Mutating a nanobody against a carrier domain-containing protein

The target was a carrier domain-containing protein from Alkalilimnicola ehrlichii.

Target sequence: MYVAPRNPTEERIAALWQELLNVEKVGVYDNFFQVGGNSLIASRLLYRIHDVFEVELPLSQLFEATTVAAIAEMVEEQILREVDALSEHEAEALVD

Starting nanobody, numbered sequentially along the chain: QVQLVESGGRLVQTGGSLRLSCAASGDTSSLIVEGWFRQAPGKEREFVAAIGVYSGSTYYADSVAGRFTISRDNAKNTVALQMNSLKPEDTAIYYCAAAALGGRSRRFRYWGQGTQVTVSS

Co-folded model of the target and the binder:
């Protein structure tokens, strides 16, 4: 059943899938590897996610989180994890 | 452009509770993470709590974990910080902050002007 992107993060990731897989429509629960994805396209997707969201996701996580919805959640959680690391970094920078 | 406005800061006694609120307005559709930072006199600004706009996942600084709770009302674009069991060391200016998609999405780009919280003995 098709479920359209529900938030800006899902919209952006779905758009990346449309470009990379050359498909008109991506539901947020579609499985990347069942709609034409492979490891080469997956690597390109992760590069684009890094470019758009400034987060690094390992390829292995894509094999476990294979939908737009799951990837969107991972992106947000990675940003939250980096907020904690950024706070430590900000303290060091302010010493200078 | 996003504007963040904090409210609720005031004087409370040690052991008391206080709820801060942050209202977001403007181009809020791109926001992905919101949070609270604080700065005590003579100290560096420090992280307090953050929440994912869509996931609802939360992170807390060790110094406030178990005492503070961050929550978000997506319909009203407001973020709240419930602060319980307050201590004098919680005295600070509390800032609402938000991170957005695009460019430097992992850094907080938007900041409020701050609300003063004072915890007395």
């Amino acid at each position: 059943m098709y479920v359209a992107p529900r938030n800006p993060t899902e919209e952006r990731i779905a758009a990346l899938w449309q470009e990379l897989l050359n498909v008109e429509k991506v539901g947020v629960y579609d499985n990347f590897f069942q709609v034409g994805g492979n490891s080469l396209i997956a690597s390109r997707l992760l590069y684009r996610i890094h470019d758009v969201f400034e987060v690094e996701l390992p390829l292995s996580q894509l094999f476990e989180a294979t939908t737009v919805a799951a990837i969107a959640e991972m992106v947000e959680e990675q940003i939250l994890r980096e907020v904690d690391a950024l706070s430590e970094h900000e303290a060091e920078a302010l010493v200078d | 452009q996003v504007q963040l406005v904090e409210s609720g800061g005031r004087l409370v006694q040690t052991g008391g509770s206080l709820r801060l609120s942050c209202a977001a307005s403007g181009d809020t559709s791109s926001l992905i993470v919101e949070g609270w930072f604080r700065q005590a006199p003579g100290k560096e600004r420090e992280f307090v709590a953050a929440i994912g706009v869509y996931s609802g996942s939360t992170y807390y600084a060790d110094s406030v974990a178990g005492r503070f709770t961050i929550s978000r009302d997506n319909a009203k674009n407001t973020v709240a910080l419930q602060m319980n069991s307050l201590k004098p060391e919680d005295t600070a200016i509390y800032y609402c902050a938000a991170a957005a998609l695009g460019g430097r999405s992992r850094r907080f780009r938007y900041w409020g002007q701050g609300t003063q919280v004072t915890v007395s003995s």

All structures and effects on binding described here came from computation rather than experiment.

The first mutant combined Y54D in CDR2 with R104L in CDR3. Y54 lay against target N7 and P8 and made a backbone hydrogen bond to target E76, while R104 grazed target E54. For binding, the pair was predicted to be detrimental, and the starting design remained the parent. No reliable pose emerged, but an aspartate near target E76 may have been repelled.

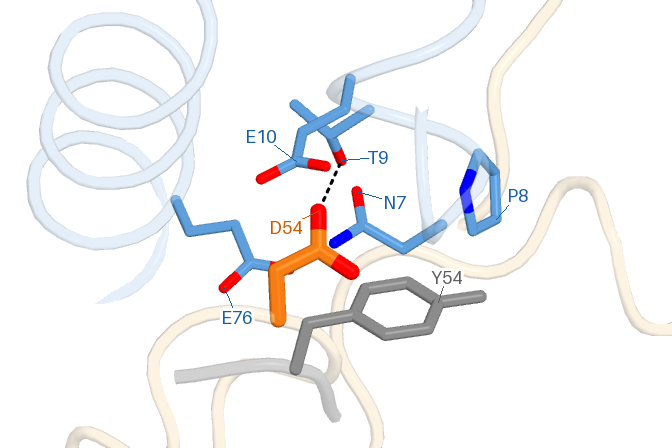
Y54D near target N7, P8 and E76, with the old side chain gray, the new one orange and target residues blue. Each close-up shows one of several predicted models, with close polar atoms joined by dashes; the text follows the consensus of the predictions, so the two can differ.

A99L and R106K both altered CDR3, where A99 had no stable contact and R106 brushed target E54. What they produced was tighter predicted binding, and this mutant became the parent. K106 rested against target L86, and L99 just reached target I79. Added nonpolar contact may have helped, although binder V33 lost its packing on that isoleucine.

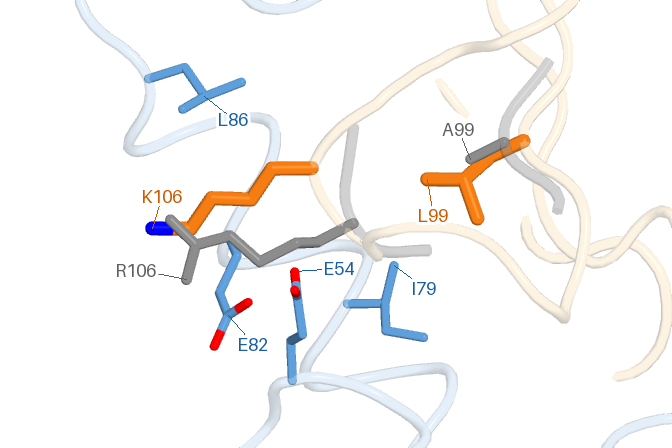
R106K and A99L with target E54, I79 and L86.

Next came A50Y in CDR2 and L101Y in CDR3. A50 skimmed target L80 and V83, and L101 packed against target P8 and F53. The computed call was about no difference, so the parent stayed. Y50 met target V83 and S87, and Y101 met target V52 and F53, but binder F47 lost its contact with that valine. The larger rings seemed mostly to trade one contact for another.

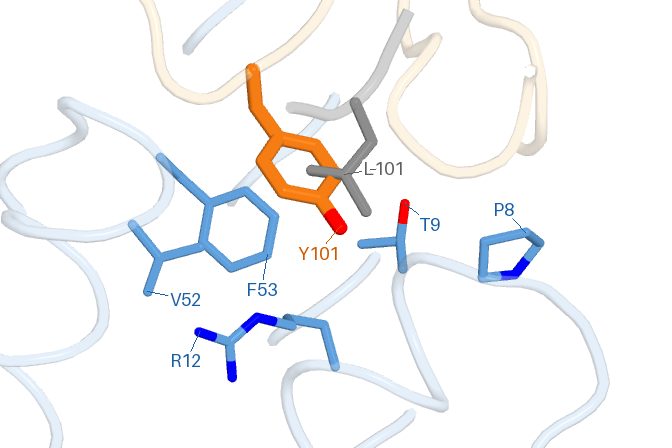
L101Y with target P8, V52 and F53.

G52I placed a branched side chain in CDR2, where glycine had only grazed target E76 and L80. The mutation compromised predicted affinity and was dropped. With no trustworthy pose, the cause was unclear, though this parent may have had trouble accommodating the bulk.

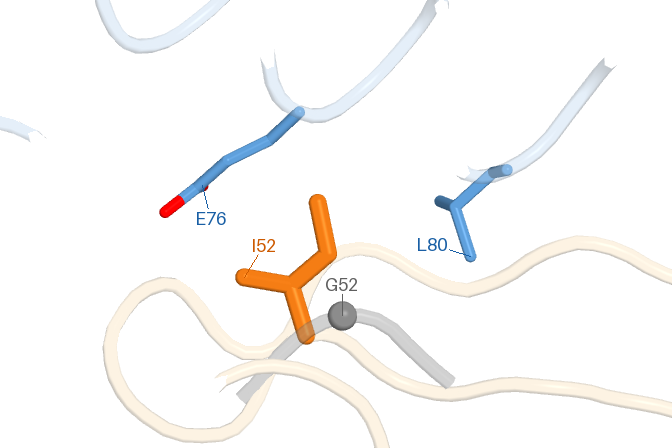
G52I beside target E76 and L80.

L31S, Y54S and S105G changed one residue in each CDR. L31 brushed target P8, Y54 still lay against target N7 and P8, and the S105 backbone hydrogen-bonded to target E54. For binding, the set was predicted to be beneficial, and it was carried forward. S54 hydrogen-bonded to target N7, kept the backbone bond to target E76 and also packed against it, while binder I32 gained target T9 and F53. S31 and G105 made only glancing contacts. A smaller residue at 54 perhaps let the loops settle closer.

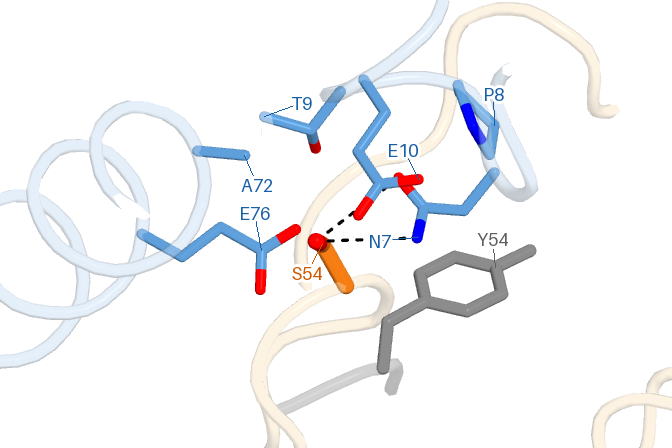
Y54S with target N7, P8 and E76.

S54Y alone then restored the tyrosine, replacing the serine that bonded to target N7 and E76. What it produced was weaker modelled binding, so S54 stayed. The tyrosine touched target N7 without the hydrogen bond, and binder I32 lost target T9 and F53. This reversal isolated a preference for serine, probably reflecting its small size and well-placed hydroxyl.

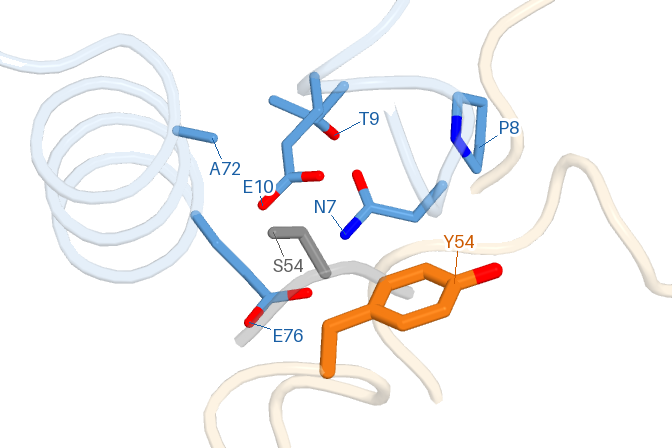
S54Y with target N7, T9 and E76.

G52I returned alongside R107L and F108A in CDR3. G52 had little contact, R107 grazed target E90, and F108 packed against target V83. The computed call was better, making this the parent. The pose shifted, and I52 lay against target E76, E77 and L80. L107 packed against target F53 and I79 and formed a backbone-to-backbone hydrogen bond with target V52. A108 made no stable contact, but framework F37 now reached target V83. Since G52I alone had hurt an earlier parent, the new pose may have made room for it.

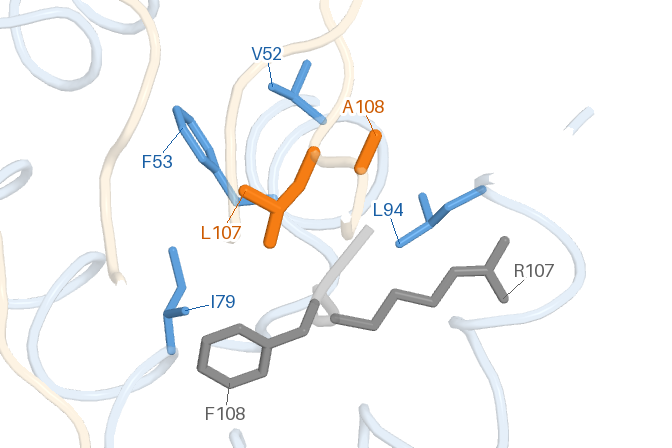
R107L and F108A with target V52, F53 and I79, the old binder laid onto the new pose.

I52R replaced the isoleucine lying against target E76, E77 and L80. The mutation greatly boosted predicted affinity and was kept. R52 preserved that packing and added salt bridges to target E73, E76 and E77. Arginine probably suited the site because its long stem could cover the leucine while its positive tip reached glutamates clustered on one helix face.

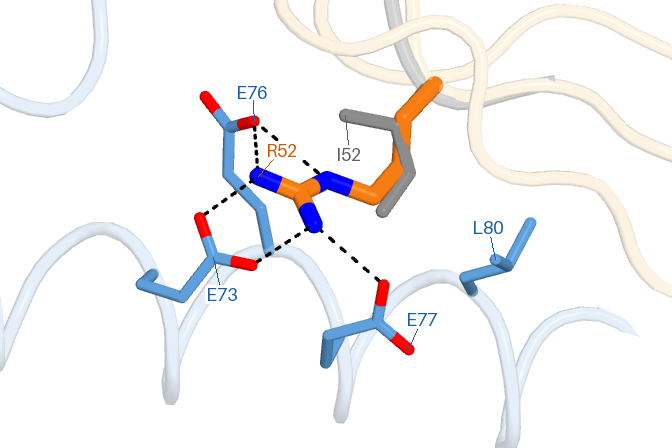
I52R with target E73, E76, E77 and L80.

T28I in CDR1 and R104S in CDR3, both at positions without stable contacts, accompanied R52I at the glutamate cluster. For binding, the combination was predicted to be strongly detrimental, and the parent stood. I28 and S104 made no lasting contact either. The salt bridges vanished, as did the hydrogen bond from binder S57 to target E77, making the loss of arginine the likeliest cause.

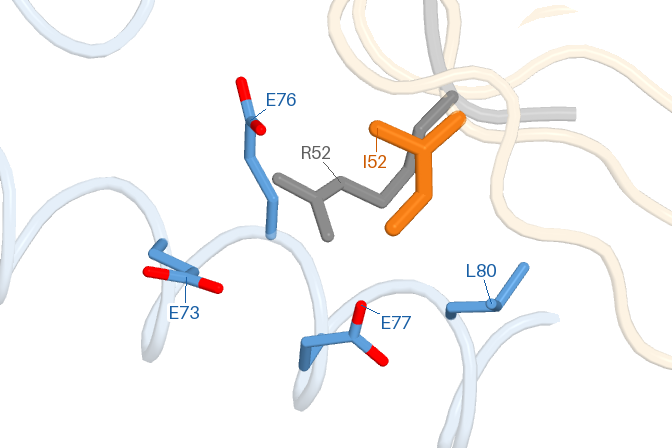
R52I with target E73, E76, E77 and L80.

S30D, R52Y and K106Y followed. S30 in CDR1 brushed target P8, R52 bridged the glutamates, and K106 by now formed a salt bridge with target D51 and packed against target V52. What they produced was much weaker predicted binding, and they were discarded. No dependable pose was found. Removing two positive charges and adding a negative one plausibly suited this acidic surface poorly.

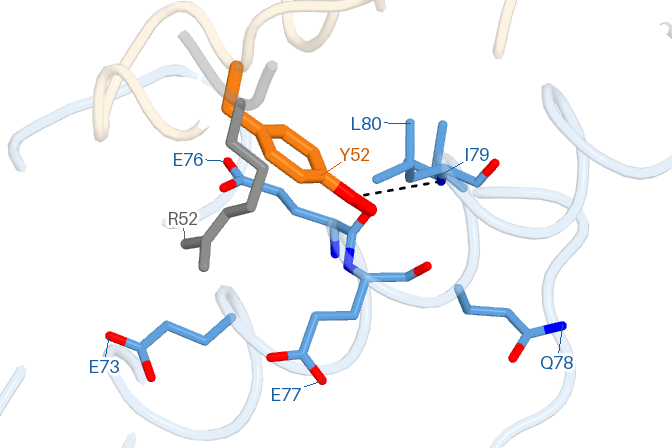
R52Y near target E73, E76, E77 and L80.

R52G, S57L and Y59F all lay in CDR2. R52 held its salt bridges, S57 hydrogen-bonded to target E77, and Y59 packed against target L80 and R81. The computed call was far worse, leaving the parent unchanged. All three replacements only skimmed the target. The loop had apparently lost both its polar anchoring and its close packing, though the blame could not be divided.

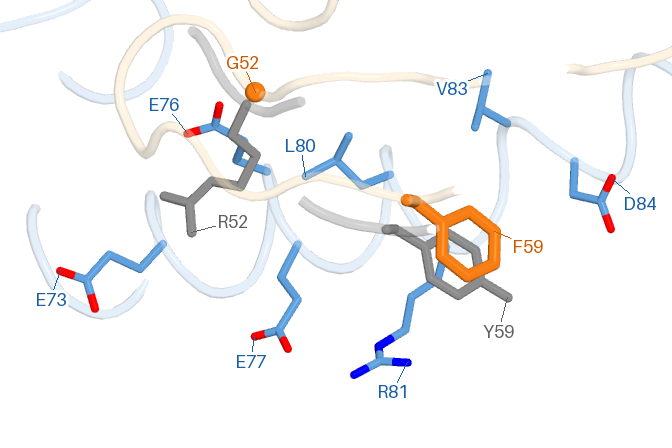
R52G and Y59F with target E76, E77, L80 and R81.

S57R came with A108G and R109N in CDR3. S57 bonded to target E77, A108 had no stable contact, and R109 lay against target L86 and hydrogen-bonded to its backbone. The mutations severely compromised predicted affinity and were not kept. The pose moved, R57 and G108 had no lasting contacts, and N109 merely brushed target V95. Asparagine may have been too short to replace R109, and the added charge at 57 found no partner.

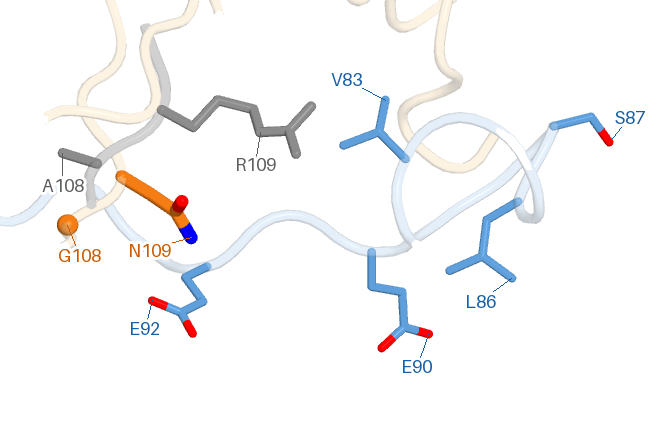
R109N and A108G near target V83, L86 and S87.

R52L and L107I altered the salt-bridging arginine and the leucine lying against target F53 and I79. For binding, the pair was predicted to be detrimental, so the parent remained. I107 kept the leucine's contacts and added target E54, whereas L52 packed against target E76 and L80 without salt bridges. The missing charge seemed the more likely explanation.

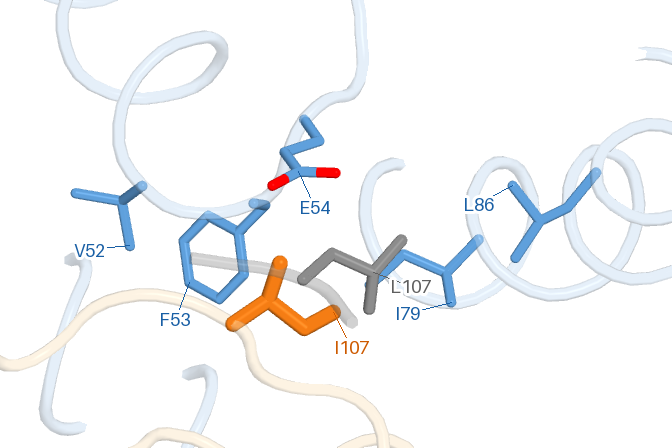
L107I with target V52, F53, E54 and I79.

S29N, S54N and L101V spanned all three CDRs. S29 grazed target P8, S54 touched target N7 and hydrogen-bonded to target E76, and L101 packed against target P8, R12 and F53. What they produced was far weaker modelled binding, and none was retained. Without a credible pose the reason stayed uncertain, but asparagine may have fitted the serine site badly, or valine may have lacked leucine's reach.

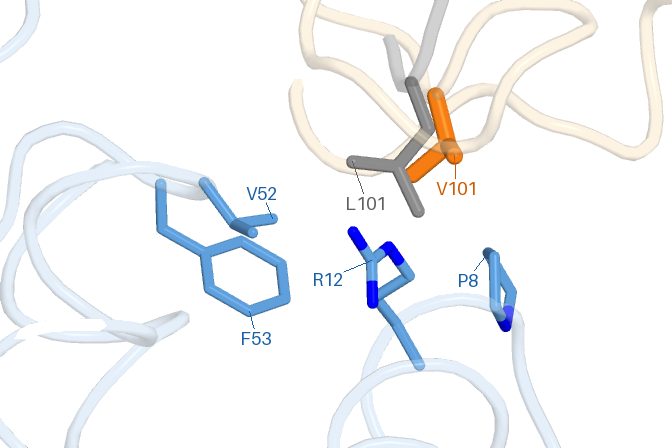
L101V with target P8, R12 and F53, the mutant laid onto the parent's pose.

Y59D, L107I and R109H changed three contacting residues: Y59 at target L80 and R81, L107 at target F53 and I79, and R109 at target L86. The computed call was much worse, and the parent held. D59 kept only target L80, I107 exchanged target I79 for E54, and H109 kept its packing but lost the hydrogen bond. These losses probably added up, and the new negative charge may have contributed.

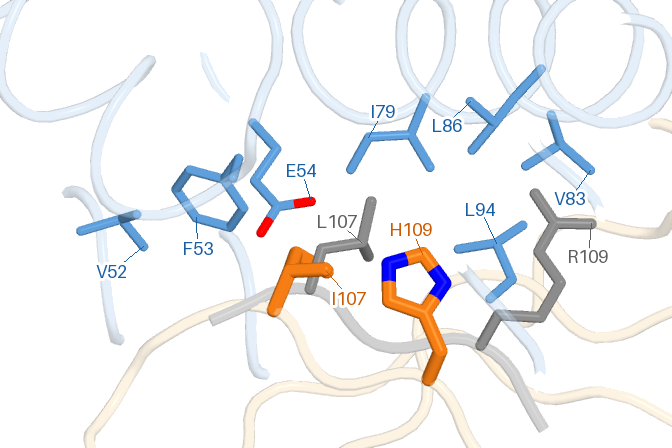
R109H and L107I with target F53, I79 and L86.

E34M in CDR1 and G102D in CDR3, neither at a position with stable contacts, were combined with R52I at the glutamate cluster. The mutations sharply compromised predicted affinity and were set aside. M34 and D102 stayed out of steady contact, the salt bridges disappeared, and binder V33 lost target I79 and L80. This again suggested that nonpolar packing could not replace the charge at 52.

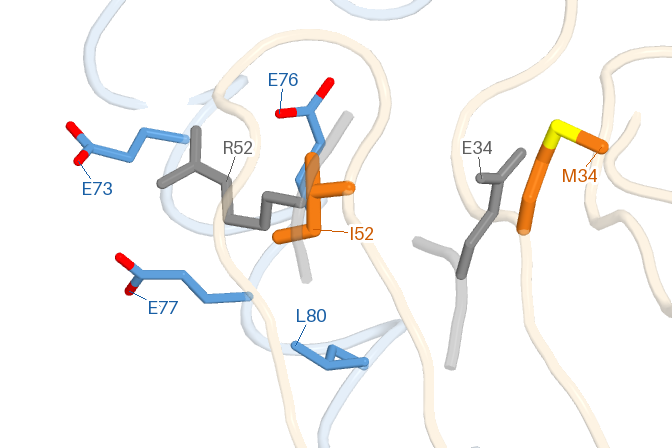
R52I and E34M, shown with target E73, E76, E77 and L80.

I32V, S54D and R109Q were tried together. I32 in CDR1 packed against target F53 and E76, S54 hydrogen-bonded to that glutamate, and R109 held target L86. For binding, the set was predicted to be highly detrimental, and the parent was retained. No convincing pose resulted. Aspartate at 54 had now appeared in two such mutants, consistent with repulsion from target E76, although it was never tested alone.

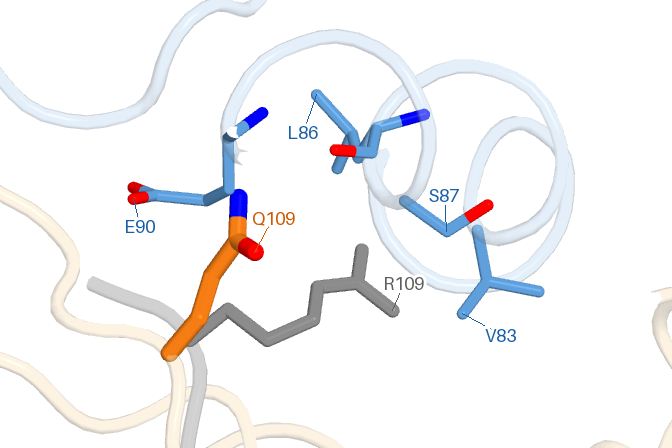
R109Q near target V83, L86 and S87, the mutant laid onto the parent's pose.

The best design was the parent established by I52R, carrying L31S, G52R, Y54S, A99L, S105G, R106K, R107L and F108A relative to the start. Its interface was modelled with confidence, and its predicted binding was far better than the starting nanobody's.

Final sequence: QVQLVESGGRLVQTGGSLRLSCAASGDTSSSIVEGWFRQAPGKEREFVAAIRVSSGSTYYADSVAGRFTISRDNAKNTVALQMNSLKPEDTAIYYCAALALGGRGKLARYWGQGTQVTVSS

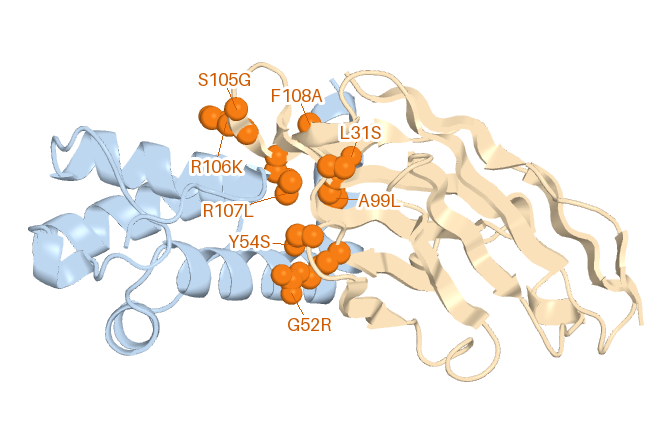
The final complex, with the target pale blue, the binder pale orange and side chains differing from the start as orange spheres.

Above all, the predictions favored arginine at binder position 52, facing target E73, E76 and E77. They also preferred serine to tyrosine at 54, beside target N7 and E76. Other positions were supported by contacts and combined mutations rather than isolated changes. Binder I32, V33, L101 and L107 supplied aliphatic side chains for target F53, I79 and L80, with aromatic F37, F47 and Y59 covering target L80 and V83. Binder S57 offered a hydroxyl to target E77, K106 a positive charge to target D51, and R109 a long hydrogen-bond donor to the backbone of target L86.

The predictions argued against uncharged residues at 52, larger or acidic residues at 54, and shorter side chains at 109. Every mutant that introduced an aspartate fared worse, though each also carried other changes. Positive charge appeared useful where it reached a partner, with close nonpolar packing around it.